Shaping a minibinder against a Ferroplasma hydrolase

The starting design is an 81-residue helical minibinder that lays its second and third helices, and the loop between them, against an AB hydrolase-1 domain-containing protein from Ferroplasma. Every structure and binding outcome here is computed, not measured.

Target sequence: MLEDKFVTINDAKIHYIEDGEGFPFIICHGARFNARTYEETGTIQAVVDSGFHAMSIDFPGYGKSENLAMEMSTFISSFIDALKLEPVVILGASMGGEAVTGFATKYPDKVKALILVGAVGIAEFESDLSKLDGKPMLLIWGKNDSISAPGNYELLMRYNQSAEFSNIGRQHACYLDDSKGFNERIKEFLAKIK

Starting binder: EEEYFKNPKLLDVLAEYIGLAKGPGGNDLMSVKFLKRVLREKGFDPSLVIKEDFESLSEEEIERKFKEFIEELEEIVEKYR

Predicted starting complex, target first:
Amino acid sequence: MLEDKFVTINDAKIHYIEDGEGFPFIICHGARFNARTYEETGTIQAVVDSGFHAMSIDFPGYGKSENLAMEMSTFISSFIDALKLEPVVILGASMGGEAVTGFATKYPDKVKALILVGAVGIAEFESDLSKLDGKPMLLIWGKNDSISAPGNYELLMRYNQSAEFSNIGRQHACYLDDSKGFNERIKEFLAKIK
Amino acid sequence: EEEYFKNPKLLDVLAEYIGLAKGPGGNDLMSVKFLKRVLREKGFDPSLVIKEDFESLSEEEIERKFKEFIEELEEIVEKYR
């Protein structure tokens, strides 16, 4: 089990776990999960095996992170600044995918590449999605995702011709359905952007 | 009304949400807010599914009301699916 790490942001203790060395890779969980999910799926190890410094965060009010009255996209920017990590490769699942998209459209120069997994709420950012054009981007959806409609990845692909798309697993939390396939697809993507 | 809950797209969302709600972590209030966002995105009115004003509840009441809410959703899916 990876060691618990903390950083203070606006007087709140924010939890994360980390492993590996190299270019920073941040993992942002969905609404019913936490930082440890990606240790359990082997995704942190897959990122480390690709030569990256993996950091899996607990959003404010999740896992071992204290509450913080801050918009999640702004929180991601604050976390990066506190650890002096920019630019980053960043993965966001579901709610975390919404937060990562909002962050990347606002601060495109802080983002080397994105991985969005069953992301929700993408239409909210449509007017800014062109800021992502040309960024390396991987989109992973479960085949039968009842939570995130195809319109979410269709919008992302419309505004970014560099986007790659894969169906992995069946359901919204596809990294639980097919952890091995999920991790292998991420490794393939990371090999291209090194 | 009952015709509203016969919609297979709505029932699929609720069934998958129930499975997510049984996950190992999370925040019950944020999970409810998440469901509201998902329902709106798919063209459904959240007020027909979520009757409780979770944002007005104390922390202690949220946990109890969320469990009751998940049980209610399970009954809806069982009845209409």

The binder's L20, F34 and V38 gather around the target's I147, while its D28 forms a salt bridge with the target's R32. Each round tests a variant against the baseline, the best design so far. Substitutions always refer to the binder.

Q: How does E41->D stack up against the baseline on predicted binding?

A: Roughly level, so the baseline stays. In helix 3, glutamate only grazes the target's V120, G121, I147 and N152, and the shorter aspartate just brushes G121. There is probably little to lose here. Elsewhere, the binder's L20 and F66 pick up contact with the target's R32.

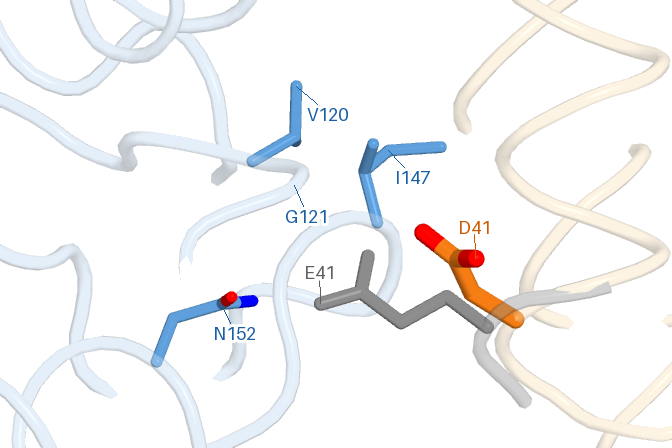
E41->D near target V120, G121, I147 and N152, with the old side chain gray, the new one orange and target residues blue. Only one of the repeated predictions is pictured each time, with dashes for its possible hydrogen bonds; the description keeps to bonds found in a majority of the models.

Q: Is E16->V predicted to improve on the baseline?

A: No, it is roughly equal and is not kept. This helix 2 glutamate hydrogen-bonds to the target's S146 and H172 and touches I147 and Q171, but sits near the like-charged D145. Valine keeps only the I147 contact. Relief from repulsion may offset the lost bonds.

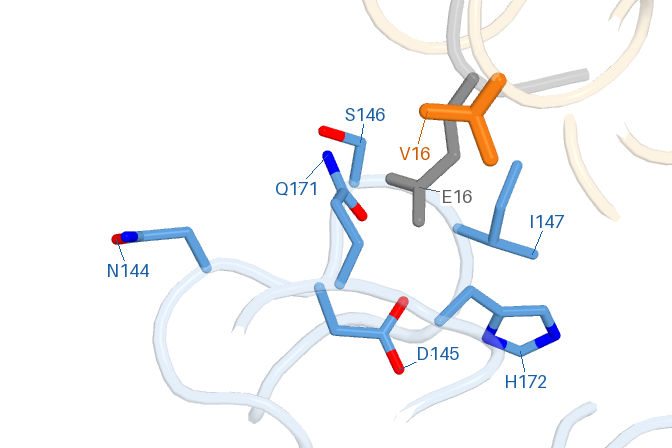
E16->V beside target D145, S146, I147, Q171 and H172.

Q: Is the binder predicted to be worse after E16->Q + A21->V + E41->K?

A: Yes, far worse, with no reliable placement on the target. The substitutions remove the charge at 16, reverse it at 41 and add bulk at 21, whose backbone bonds to the target's R32. No single one can be blamed, and all are dropped.

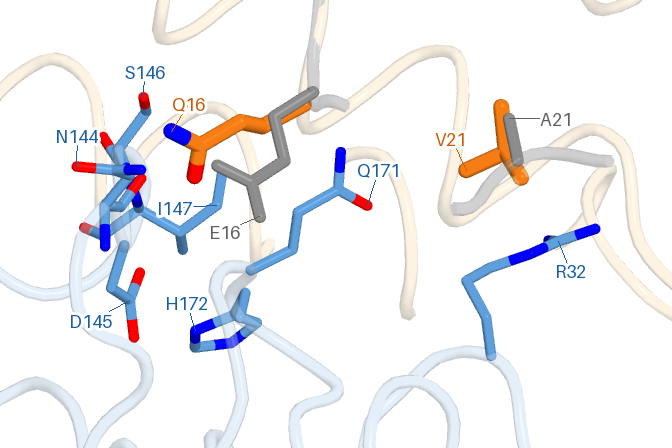
E16->Q and A21->V laid onto the baseline's pose, near target R32, D145, S146 and H172.

Q: Which is modelled to bind more tightly, F34->M or the baseline?

A: Neither, so phenylalanine stays. Its ring rests against the target's A31, V120 and I147, whereas methionine only skims A31 and S94. New contacts may compensate: binder N27 makes a backbone hydrogen bond with target A31, and binder F66 meets target R32.

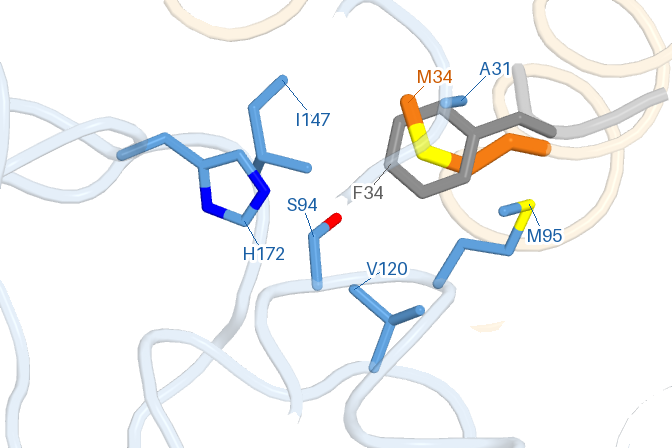
F34->M among target A31, S94, V120 and I147.

Q: For predicted binding, is R37->M an upgrade or a downgrade?

A: An upgrade, and it becomes the baseline. Position 37 in helix 3 trades a salt bridge with the target's E98 for nonpolar contact with V120. Exposed salt bridges compete with water, so covering a hydrophobic side chain may be worth more in this setting.

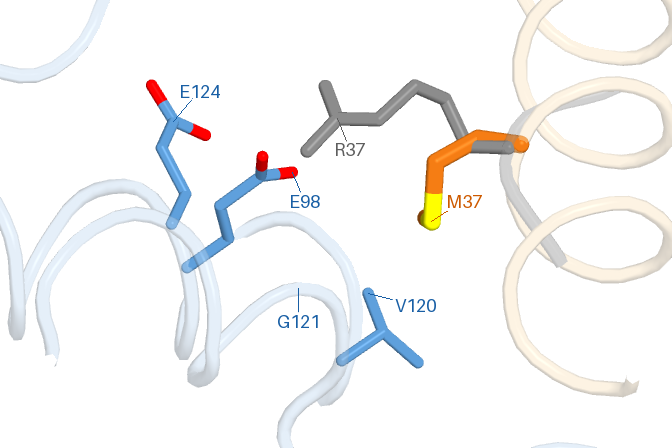
R37->M near target E98 and V120.

Q: Is G26->L expected to gain or lose affinity?

A: It loses heavily and is discarded. This loop glycine lies in light contact with the target's A31, R32, F33 and Y62, and the leucine variant has no dependable bound arrangement. The loop may need glycine's flexibility, or simply lack room for a side chain.

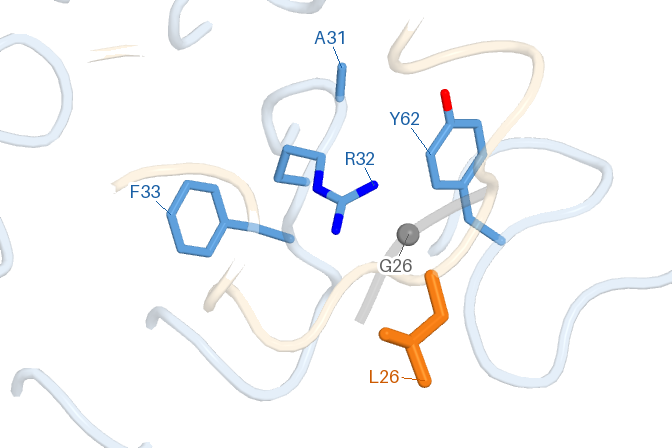
G26->L beside target A31, R32, F33 and Y62.

Q: Where does G25->E + S31->W + E41->Q stand against the baseline in the predictions?

A: Far behind, without a convincing docked structure, so it is dropped. In the baseline, G25 bonds through its backbone to the target's R32, S31 sits just beside that arginine, and E41 now hydrogen-bonds to the target's G121 backbone and N152. Loop strain, crowding by tryptophan or altered hydrogen bonding could each contribute.

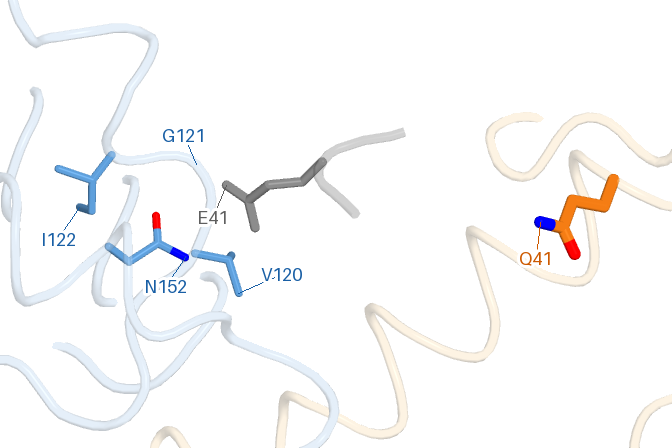
E41->Q laid onto the baseline's pose, near target G121 and N152.

Q: Does D12->Y + Y17->I + E41->D count as a predicted improvement?

A: No, it is a large step backward and is set aside. Its position on the target is uncertain. Binder D12 and Y17 had only glancing contact with target S146 and I147, respectively. E41->D was harmless earlier, but this baseline's glutamate makes hydrogen bonds that a shorter chain might miss, so the cause remains open.

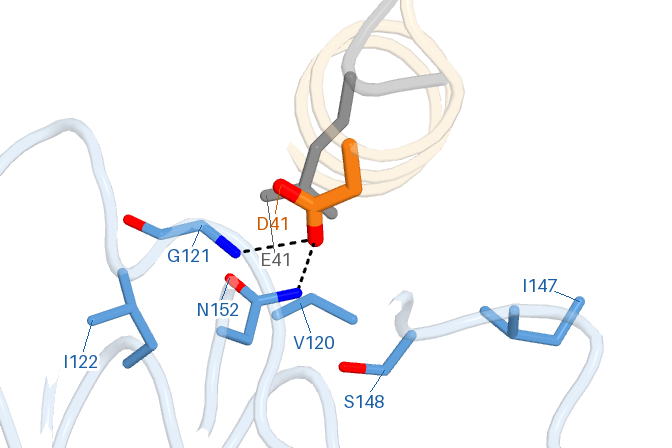
E41->D near target V120, G121, I147 and N152.

Q: Does K42->H make for a worse binder in the model?

A: No, a better one, and it is carried forward. In helix 3, lysine bonds to the target's S146 backbone and leans on I147. Histidine bonds to the backbones of both and rests against A149, although binder E16 loses a hydrogen bond to S146. A more compact polar side chain seems to suit this target loop.

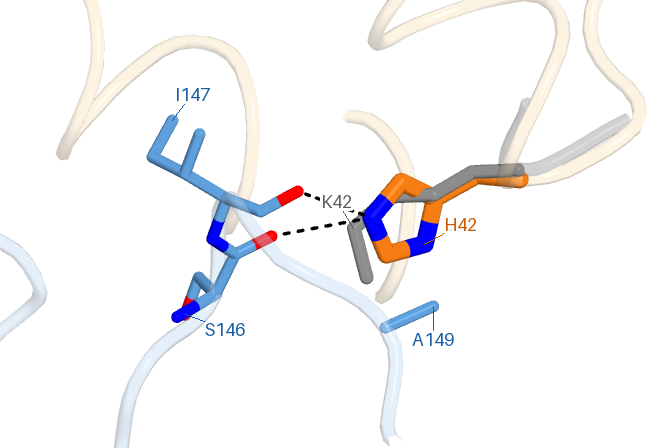
K42->H against target S146, I147 and A149.

Q: Between Y17->F + G19->K + G23->Q and the baseline, which has the tighter predicted binding?

A: The variant, which becomes the baseline. In helix 2, F17 grazes the target's I147 as tyrosine did, and K19 gains a faint contact with Q171. In the loop, Q23 lies against the target's R32 and F33, where glycine hardly reached R32.

Binder S31 also gains a hydrogen bond to R32, while P24 loses its contact with F33 and G25 loses its backbone-to-backbone bond with R32. Q23 makes the most visible addition, but the credit belongs to the set.

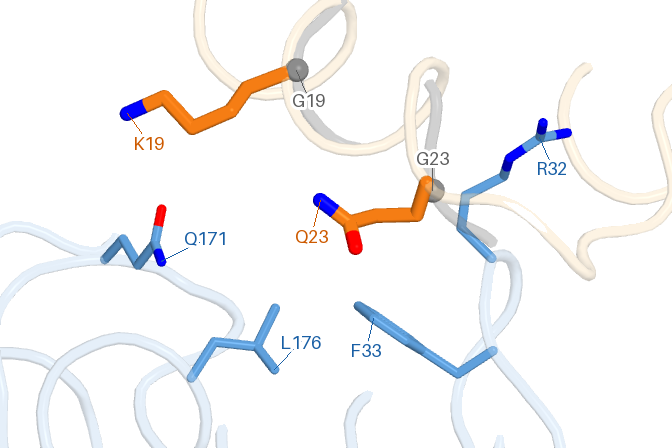
G23->Q and G19->K near target R32, F33 and Q171.

Q: Is M37->R a predicted upgrade or downgrade?

A: Neither, and methionine stays. Arginine gives up the contact with the target's V120 for salt bridges to E98 and E124. Methionine's earlier advantage thus appears to depend on the surrounding design, and the newly reached E124 may help close the gap.

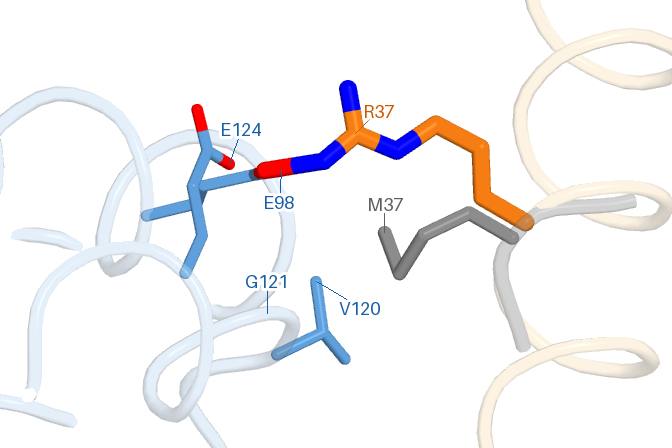
M37->R near target E98, V120 and E124.

Q: Does computed affinity rise or fall with Q23->Y?

A: It is about unchanged, so glutamine remains. Tyrosine keeps contact with the target's F33, reaches L176 and makes a backbone hydrogen bond to R32 in place of glutamine's packing there. This loop position seems to accept either a polar or an aromatic side chain.

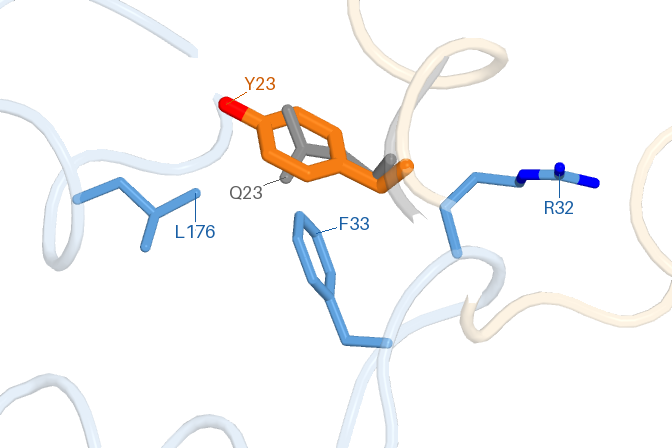
Q23->Y beside target R32, F33 and L176.

Q: How does S31->P compare with the baseline on modelled binding?

A: Far behind, and it is rejected. Proline still touches the target's R32 but cannot make serine's hydrogen bond. Binder N27 also loses its bond to the target's G61 backbone, and binder F34 loses contact with target M95. Proline lacks a backbone NH and may distort helix 3, which would explain the wider damage.

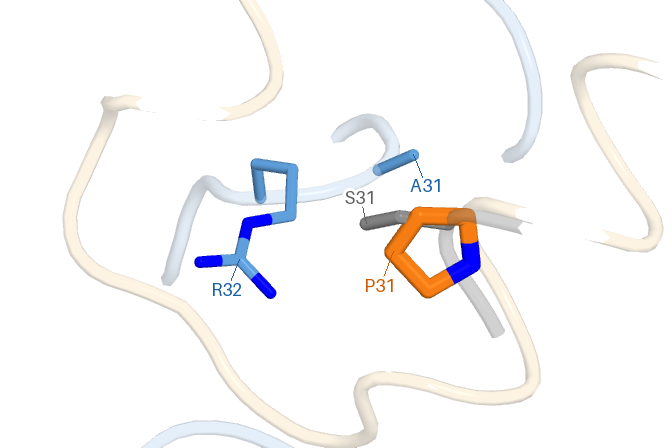
S31->P next to target A31 and R32.

Q: Would E16->Y be expected to improve on the baseline?

A: No, it is a step backward, so glutamate stays. Tyrosine touches the target's I147, Q171 and H172 and bonds to the A173 backbone, but gives up the backbone bonds to S146 and H172. Binder L20 also loses contact with I147 and H172. Since valine shed glutamate's bonds without harm earlier, the ring's bulk is the likelier problem.

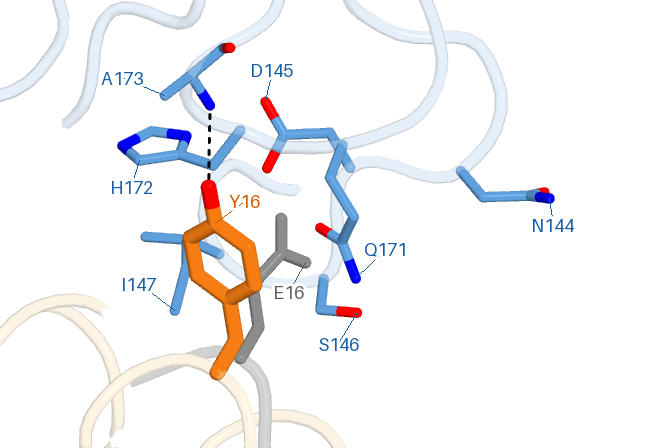
E16->Y among target S146, I147, Q171, H172 and A173.

Q: Is predicted binding worse after H42->N?

A: No, it is about the same, and histidine is retained. Asparagine keeps the bond to the target's I147 backbone but loses the S146 bond and the A149 contact, while binder E16 regains its bond to S146. Both compact residues reach the I147 backbone, which lysine did not, so that bond may be what matters.

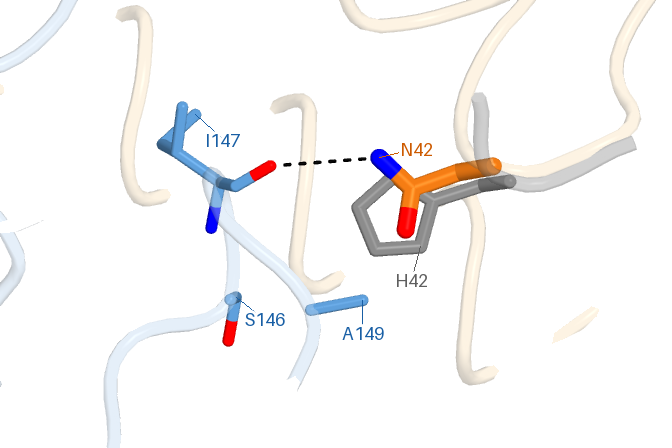
H42->N near target S146, I147 and A149.

The best design overall carries Y17->F + G19->K + G23->Q + R37->M + K42->H. It is predicted to bind far better than the start, with a confidently modelled interface.

Final binder: EEEYFKNPKLLDVLAEFIKLAKQPGGNDLMSVKFLKMVLREHGFDPSLVIKEDFESLSEEEIERKFKEFIEELEEIVEKYR

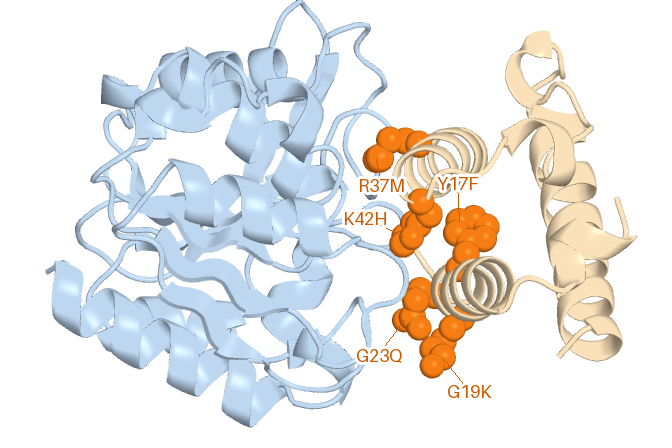
The final complex, with the target pale blue, the binder pale orange and side chains that differ from the start as orange spheres.

The predictions favor a nonpolar center, with binder L20, F34 and V38 around the target's I147, and F34 and M37 over V120. Methionine is tolerated at 34, as is arginine at 37 in the final setting. The target's R32 is a second hub, held by binder D28's charge, S31's hydroxyl, A21's backbone and packing from Q23 and F66. Tyrosine also serves at 23.

At the edges, the predictions favor a compact hydrogen-bonding residue at binder position 42, either histidine or asparagine, facing the target's I147 backbone. Binder E41 bonds to target G121 and N152, though its necessity is unproven. Position 16 accepts glutamate or valine. What the predictions argue against is a large ring at 16, proline at 31 and bulk in place of the loop glycine at 26.